The target is a helix-turn-helix transcriptional regulator from Paludisphaera, or possibly one domain of it: MSCDGVEMGDSESHSAEWNELKREVSRRVREIRLELYGEHGGPMLASAIDVPYRNWVRYESGATMPGPALLRFLEVTGANPNWLLTGDGPRFSGQADQD

The starting binder is an antibody Fv: VH: DVQLQESGPSLVKPSQTLSLTCSVTGDSVTDDIWSWIRKFPGNRLEYMGYVAMDGRAGYNPSLKSRISITRDTSKNQYYLDLNSVTTEDTATYYCANDEMDYWGQGTLVTVSA VL: DIVLTQSPATLSVTPGNSVSLSCRASQSVKDELHWYQQKSHESPRLLIKAASTLVSGIPSRFSGSGSGTDFTLSINSVETEDFGMYFCQQDLRWPVTFGGGTKLEIK

This is the structural model for those sequences.
């Protein structure tokens, strides 16, 4: 396998990895919403970050938030960006590791 | 092109569960958000709810205790169950995709003793 | 819930004339207002999305305008095939809601 290029299989594998990453981020977005707004609080969170509810449903379901929506989400919820993107660390910014 | 087709009974008795199927072709039921909408006599439309790409559903609060929307990815179908129906649930029921640019033909369900 | 009020309830027009249909929202829906046509015994057909974007395949005699709370669907030179019901719909806020409809009929 050449070190200098993307094989056809590598391109397809990267697409699958991006789709799974998007799904993982959407699951964490939903976790934050459930924690702060509860099972039926999607509409309230969507309104709070000025996102059409139709788009919000997509963001919880595997679609990526556009940058402006993501920034408003982080600002309103206090979600930790590192955790949201990677799953590592505390779920909320300013939430220190509990000793 | 996406095609949707509703199927199910046209007559349901009060207090029973109304169950409808939407068969989807031309797209995977996992790749969009899929809706149920109904039209009452007198041309009033009501958005009932949806099932999203991850299989979760959302329901109009007016129906939340009576409605269930689910899917079967192997059959490429999604479903409406409406419990404890009354004559006020008589309507034409439609399935549609998220953009609501593709609709089924609609199926009239009459609730009558 | 956001209430969408359409007026008039019925609009009689002679083919060839132009008409405008009104949809007013009880609170701002920004541009998230969509227009549908439904003819007898047919399913709704999306005409305009996001207030003013004409859907592919819809005749250019249809246009939409407005934002916030006041929206208009305009049909320039109505054709006989245009008669039927017209509905507005918003999806900015949950639940999704529809207007009560305007019936466009031959004069």
């Amino acid at each position: 396998m050449s070190c200098d290029g993307v094989e056809m299989g590598d391109s397809e594998s990267h697409s699958a990895e991006w789709n799974e990453l998007k799904r993982e981020v959407s699951r964490r977005v939903r976790e934050i919403r459930l924690e702060l707004y509860g099972e039926h609080g999607g509409p309230m969170l969507a309104s709070a970050i000025d996102v059409p509810y139709r788009n919000w449903v997509r963001y919880e379901s595997g679609a990526t938030m556009p940058g402006p929506a993501l920034l408003r989400f982080l600002e309103v919820t206090g979600a930790n960006p590192n955790w949201l993107l990677t799953g590592d660390g505390p779920r909320f910014s300013g939430q220190a590791d509990q000793d | 092109d996406v095609q949707l087709q509703e199927s199910g009974p046209s007559l349901v008795k009060p207090s029973q569960t109304l169950s409808l199927t939407c068969s989807v072709t031309g797209d995977s039921v996992t790749d969009d958000i899929w809706s149920w909408i109904r039209k009452f006599p007198g041309n009033r439309l009501e958005y009932m709810g949806y099932v999203a790409m991850d299989g979760r559903a959302g329901y109009n609060p007016s129906l939340k205790s009576r409605i269930s929307i689910t899917r079967d990815t192997s059959k490429n179908q999604y479903y409406l169950d409406l419990n404890s129906v009354t004559t006020e649930d008589t309507a034409t029921y439609y399935c549609a995709n998220d953009e609501m640019d593709y609709w089924g033909q609609g199926t009239l369900v009459t609730v009558s003793a | 819930d956001i209430v969408l009020t359409q007026s008039p309830a019925t609009l009689s027009v002679t083919p060839g004339n132009s008409v405008s249909l009104s949809c007013r929202a009880s609170q701002s829906v920004k541009d998230e207002l969509h227009w549908y046509q439904q003819k007898s015994h047919e399913s709704p057909r999306l005409l305009i999305k996001a207030a003013s974007t004409l859907v592919s395949g819809i005749p250019s005699r249809f246009s939409g305008s407005g934002s916030g709370t006041d929206f208009t669907l305009s049909i320039n030179s109505v054709e006989t095939e245009d008669f039927g019901m017209y509905f507005c719909q918003q999806d900015l806020r949950w639940p999704v809601t529809f207007g009560g409809g305007t019936k466009l009929e031959i004069k």

The site is mostly helical. Target Y53 and V57 offer a nonpolar patch next to the positively charged R54 and R58. In the starting model, the heavy chain reaches these residues along with target R30 and S61, while the light chain covers target P43, S47, D50 and P52 and shares Y53 and R54. Numbering is sequential along each chain, so it may differ from standard antibody schemes.

All structures and binding effects here come from computation, and none has been measured in a lab. Each mutant is built on the best design so far, the incumbent, and compared with it.

With heavy-chain D54->E/D98->N, predicted affinity decreases sharply. In the incumbent, D54 in CDR-H2 rests against target S61, and D98 in CDR-H3 forms salt bridges with target R54 and R58. The mutant cannot be placed reliably, so its contacts are unknown. Neutralizing an acid beside those arginines is a plausible cause, but its effect cannot be separated from that of lengthening heavy-chain residue 54.

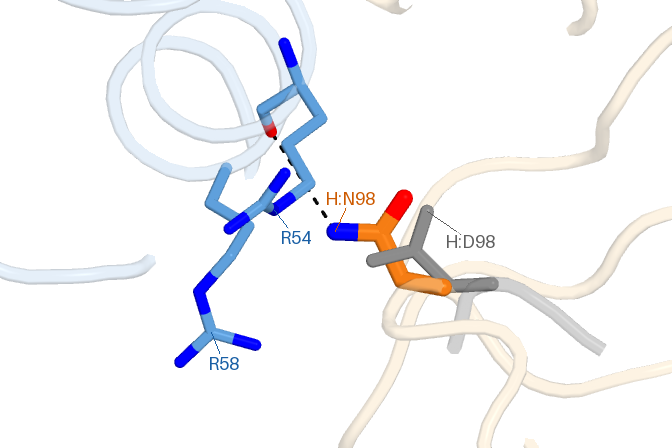
Heavy-chain D98->N beside target R54 and R58, with the old side chain in gray, the new one in orange and target residues in blue. Only one of the repeated predictions is pictured each time, with dashes for its possible hydrogen bonds; some don't hold up in repeat predictions, and the text doesn't count them.

Light-chain K30->R/R93->N comes out about level in the prediction, and the starting design stays. In CDR-L1, the lysine's salt bridge to target D50 gives way to an arginine that lies against D50 and hydrogen bonds to its backbone. In CDR-L3, R93 loses its hydrogen bond to target S47, and the shorter asparagine finds no lasting partner. Either these contacts matter little or the changes offset each other.

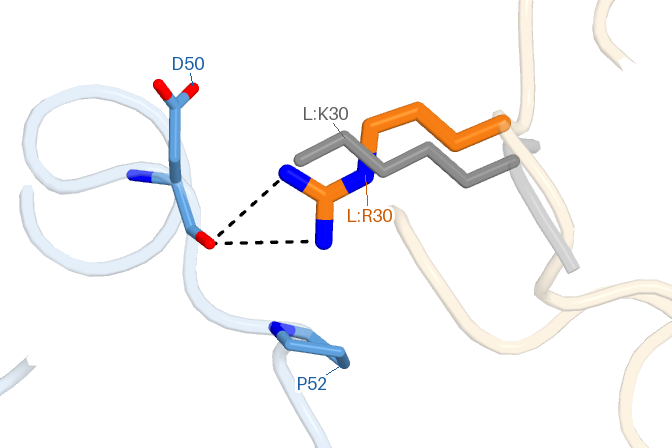
Light-chain K30->R with target D50 and P52.

Heavy-chain Y50->E underperforms badly in silico. The CDR-H2 tyrosine hydrogen bonds to target Y53 and packs against both Y53 and V57, whereas the glutamate mutant yields no trustworthy binding geometry. The likely problem is the missing aromatic ring, perhaps compounded by putting a charge against a largely nonpolar patch.

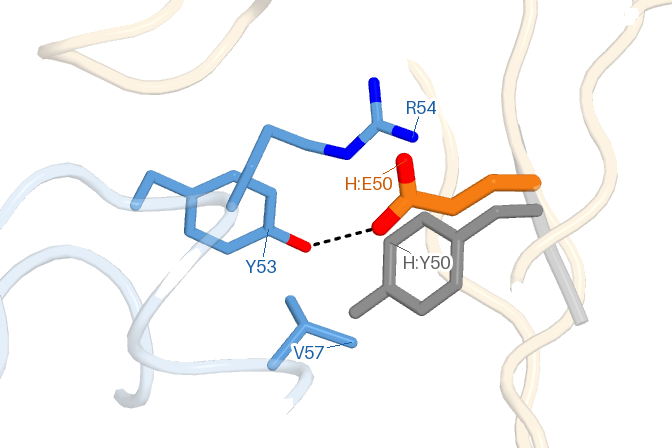
Heavy-chain Y50->E with target Y53, R54 and V57.

On light-chain V96->W, the modelled interface improves, and this mutant becomes the incumbent. The CDR-L3 valine makes no consistent contact with the target, but tryptophan reaches target Y53 and R54. A broad indole ring suits both an aromatic neighbor and the flat, cationic end of an arginine. That added packing apparently outweighs the loss of heavy-chain D98's packing against target R58, whose salt bridge survives.

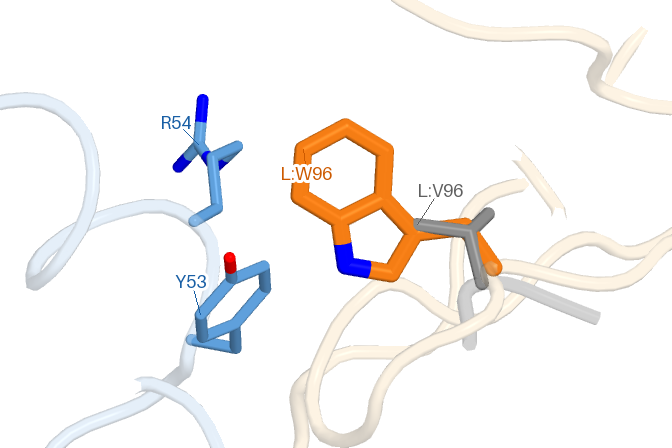
Light-chain V96->W next to target Y53 and R54.

Combining heavy-chain Y50->D with light-chain L92->I makes the modelled interaction much weaker. The incumbent uses that tyrosine to engage target Y53 and V57, while the leucine sits against target P52 and makes a backbone hydrogen bond to Y53. No dependable complex emerges for the mutant. The result resembles the earlier acid at heavy-chain position 50, although the beta-branched isoleucine may contribute too.

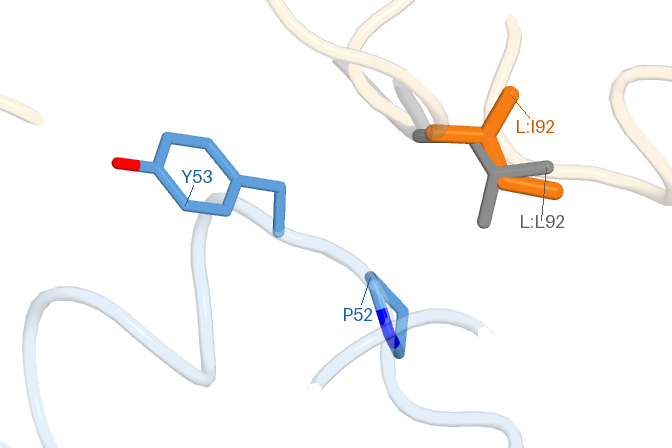
Light-chain L92->I near target P52 and Y53, with the mutant laid onto the earlier design's pose.

Heavy-chain Y50->A comes out far behind in the prediction. Alanine keeps neither the hydrogen bond to target Y53 nor the contact with V57, and the binder shifts. Heavy-chain I33 moves from target R58 to R54, heavy-chain M53 leaves target R58 and S61 for V57, and heavy-chain A52 also settles against V57. Since alanine adds no charge, losing the tyrosine itself seems enough to unseat the interface.

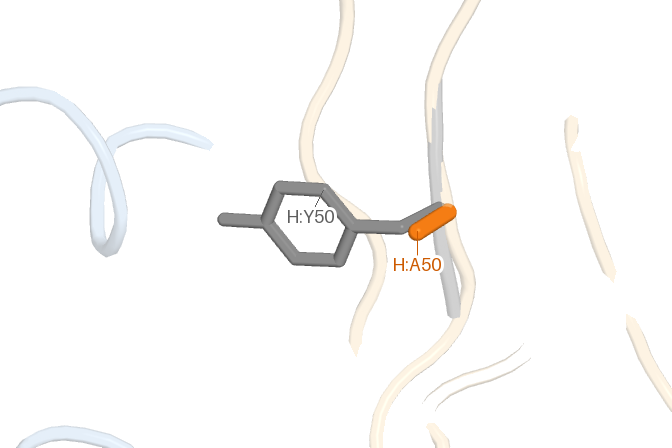
Heavy-chain Y50->A, with the old binder laid onto the new pose.

With heavy-chain R56->N, predicted affinity increases, and the mutation is carried forward. The CDR-H2 arginine lies against target R30, bringing positive charges close together. Asparagine still touches R30 but is neutral, so the gain probably comes from removing repulsion. An interface can benefit from a mutation that adds no new contact.

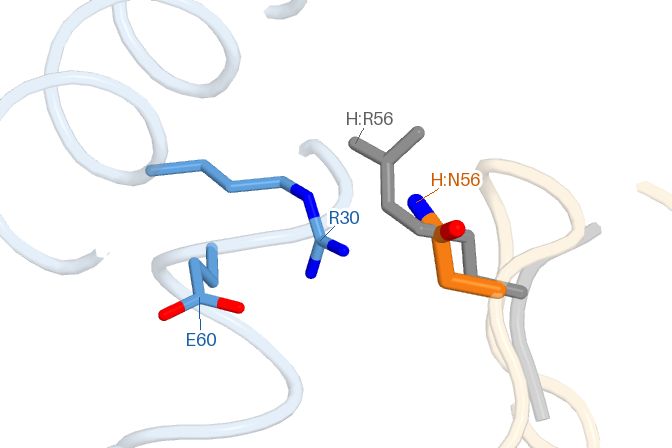
Heavy-chain R56->N with target R30 and E60.

Heavy-chain D98->E/M100->R outperforms the incumbent in silico and replaces it. Where D98 bridges to both target R54 and R58, E98 pairs only with R54. The neighboring heavy-chain E99 picks up the salt bridge to R58 and also packs against R54. Neither methionine nor arginine at heavy-chain position 100 holds a steady contact with the target. The CDR-H3 acids may now be better arranged around the target's arginines, but neither mutation can take the credit alone.

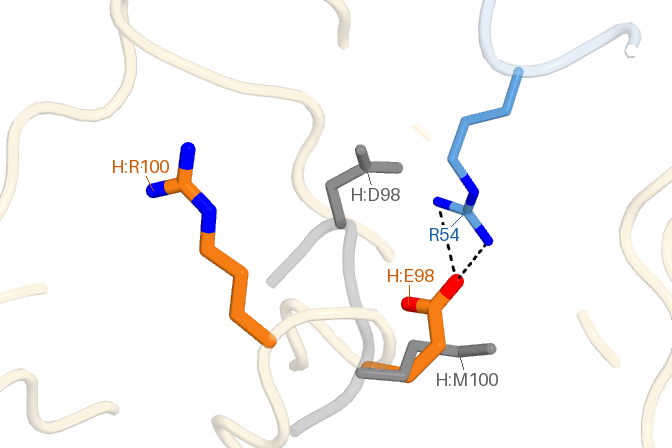
Heavy-chain D98->E/M100->R and target R54, with the old binder laid onto the new pose.

After heavy-chain D32->N, the modelled interface deteriorates. The salt bridge from this CDR-H1 residue to target R58 becomes a hydrogen bond from a neutral amide. Heavy-chain E98 gains a bridge to R58 and packing against target R54, but heavy-chain E99 loses its own packing there, and heavy-chain R100 brings its positive charge near R54. Aspartate and asparagine are almost the same size, which suggests that the charge is what counts here.

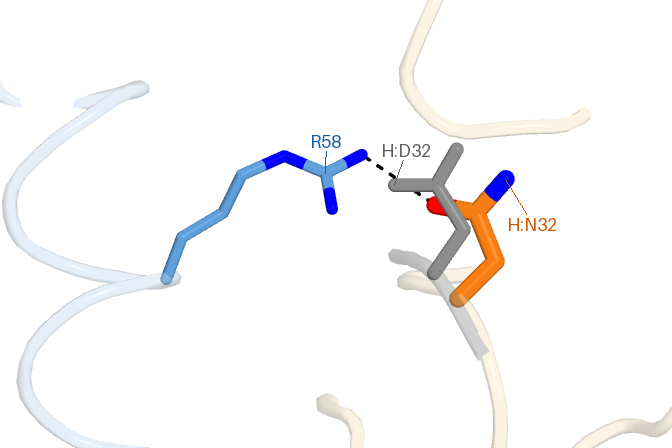
Heavy-chain D32->N beside target R58.

Heavy-chain N56->W leaves predicted affinity essentially unchanged, so the incumbent keeps its asparagine. Both side chains lean on target R30, and in the mutant heavy-chain D54 also forms a salt bridge with R30, for no clear net benefit. That such different neutral residues fare alike supports the idea that the earlier gain here comes from removing a positive charge.

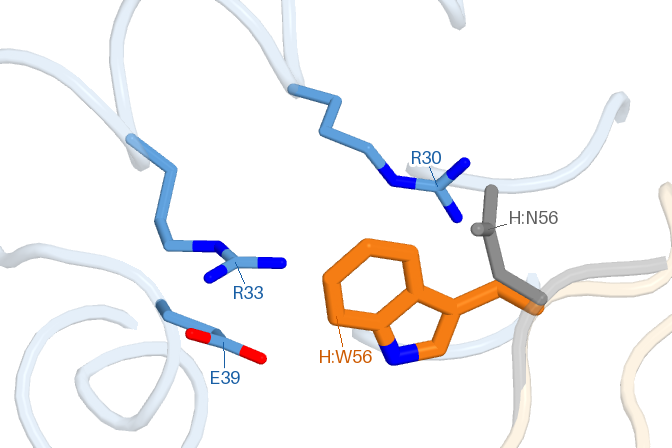
Heavy-chain N56->W with target R30, R33 and E39.

For heavy-chain Y50->R together with light-chain R93->Y, the modelled interaction gets far weaker. The original residues hydrogen bond to target Y53 and S47 respectively, and the tyrosine also covers Y53 and V57. The mutant's placement is too uncertain to read contacts from. Heavy-chain position 50 is the likelier cause, given how its other replacements fare, though the light-chain mutation is not tested alone.

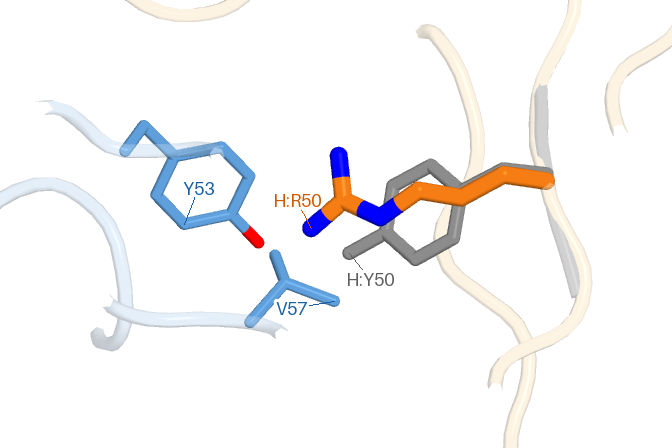
Heavy-chain Y50->R near target Y53 and V57, with the mutant superimposed on the earlier design's pose.

Heavy-chain E98->R/E99->I brings a large decrease in predicted affinity. The glutamates' salt bridges to target R54 and R58 disappear. In their place, R98 puts a positive charge near R54, and I99 makes no stable contact. Light-chain E32 forms a new bridge to target R54, evidently too little to compensate. Taken together, the mutations suggest that this basic patch needs acidic partners in CDR-H3.

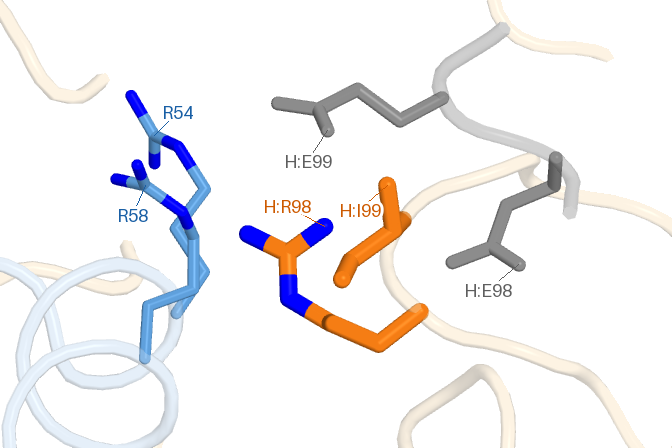
Heavy-chain E98->R/E99->I with target R54 and R58.

The light-chain L92->W/W94->V mutant comes out behind in the prediction. W92 keeps the backbone hydrogen bond to target Y53 and spreads from P52 onto D50 and V51. V94 still touches target P43 and Y53, and light-chain R93 gains a hydrogen bond to the backbone of target A46. However, heavy-chain Y50 loses its hydrogen bond and packing with target Y53, and heavy-chain N56 comes away from target R30. The extra light-chain contacts seem to cost more valuable heavy-chain ones, and either mutation could be responsible.

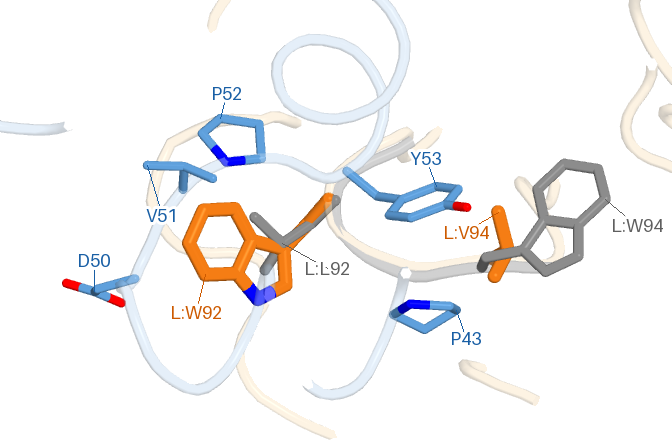
Light-chain L92->W/W94->V with target P43, D50, V51, P52 and Y53.

Heavy-chain A52->K underperforms in silico. The small CDR-H2 alanine only grazes target V57 and S61. Lysine packs against both and forms a salt bridge with target E60, but it also approaches target R30. Repulsion from that arginine, perhaps with the cost of stripping water from a charged group, may outweigh the new contacts.

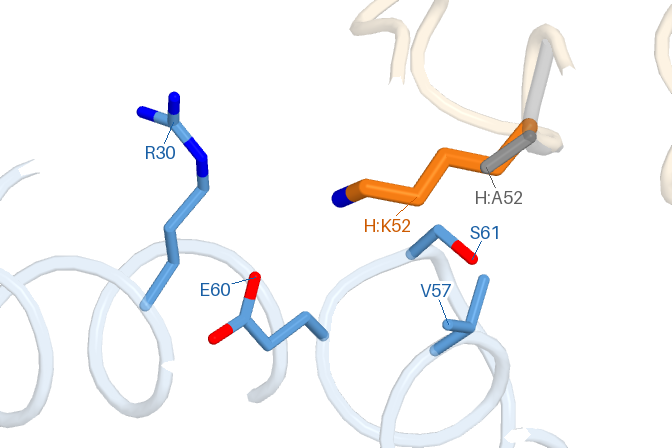
Heavy-chain A52->K among target R30, V57, E60 and S61.

With heavy-chain D54->P, the modelled interface deteriorates severely. The aspartate sits against target S61, and their backbones share a hydrogen bond. Proline loses these interactions and merely brushes target R30. Heavy-chain M53 and N56 lose contact with target G62 and R30 respectively, while heavy-chain D31 and M53 pick up target R23. Proline restricts the backbone and has no amide hydrogen to donate, so it probably disrupts the way CDR-H2 meets the end of the target helix.

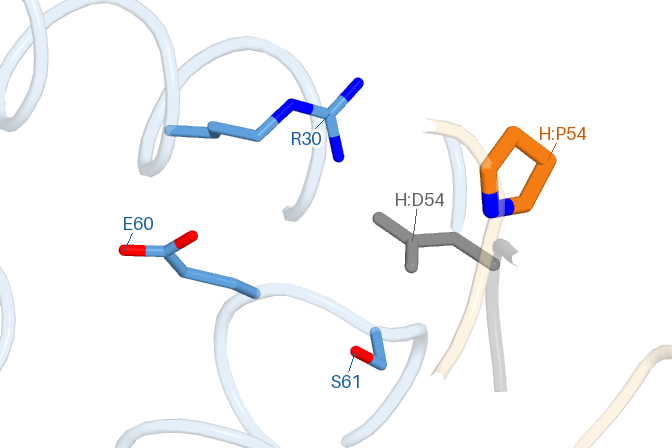
Heavy-chain D54->P with target R30, E60 and S61.

Heavy-chain D32->E makes no appreciable difference to the modelled interaction, and the incumbent stands. Glutamate forms a salt bridge to target R58 just as aspartate does. Set beside the asparagine mutant, this suggests that the position is more sensitive to charge than to side-chain length.

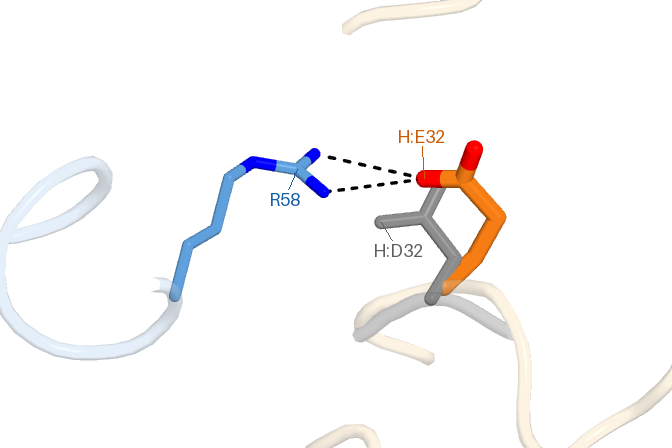
Heavy-chain D32->E beside target R58.

The best design overall carries light-chain V96->W and heavy-chain R56->N/D98->E/M100->R. It comes out far ahead of the start in the prediction, and its interface is modelled with confidence.

Its sequence is: VH: DVQLQESGPSLVKPSQTLSLTCSVTGDSVTDDIWSWIRKFPGNRLEYMGYVAMDGNAGYNPSLKSRISITRDTSKNQYYLDLNSVTTEDTATYYCANEERDYWGQGTLVTVSA VL: DIVLTQSPATLSVTPGNSVSLSCRASQSVKDELHWYQQKSHESPRLLIKAASTLVSGIPSRFSGSGSGTDFTLSINSVETEDFGMYFCQQDLRWPWTFGGGTKLEIK

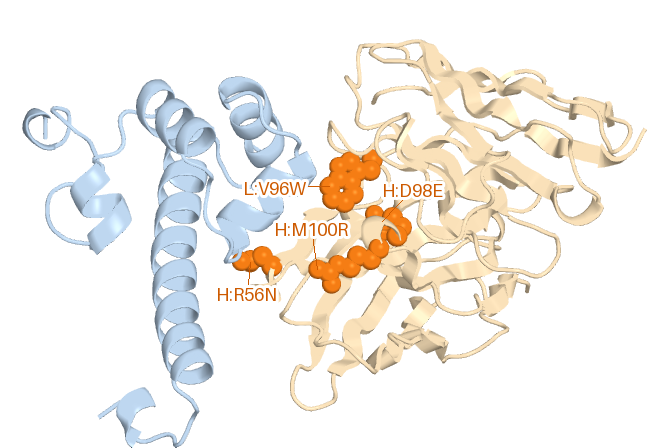
The whole final complex, with the target in pale blue, the binder in pale orange and the side chains that differ from the start as orange spheres.

For this target, the predictions favor aromatic packing around Y53, with acids facing R54 and R58. Tyrosine at heavy-chain position 50 appears central, since every mutant that replaces it falls far behind. Tryptophan at light-chain position 96 adds packing that valine cannot supply. The preferred acids are aspartate or glutamate at heavy-chain position 32 and glutamates at heavy-chain positions 98 and 99, with the caveat that E98 is only seen alongside R100. Light-chain D91 also pairs with target R54, though no mutant tests it.

Near target R30, the models prefer a neutral residue at heavy-chain position 56, alanine over lysine at heavy-chain position 52, and a backbone at heavy-chain position 54 that can hydrogen bond to target S61. Light-chain positions 30 and 93 look more forgiving, on the evidence of one paired change. The predictions argue against pointing positive charges at the target's arginines, removing the acids that pair with them, placing proline at heavy-chain position 54, or adding light-chain contacts at the expense of the one between heavy-chain Y50 and target Y53.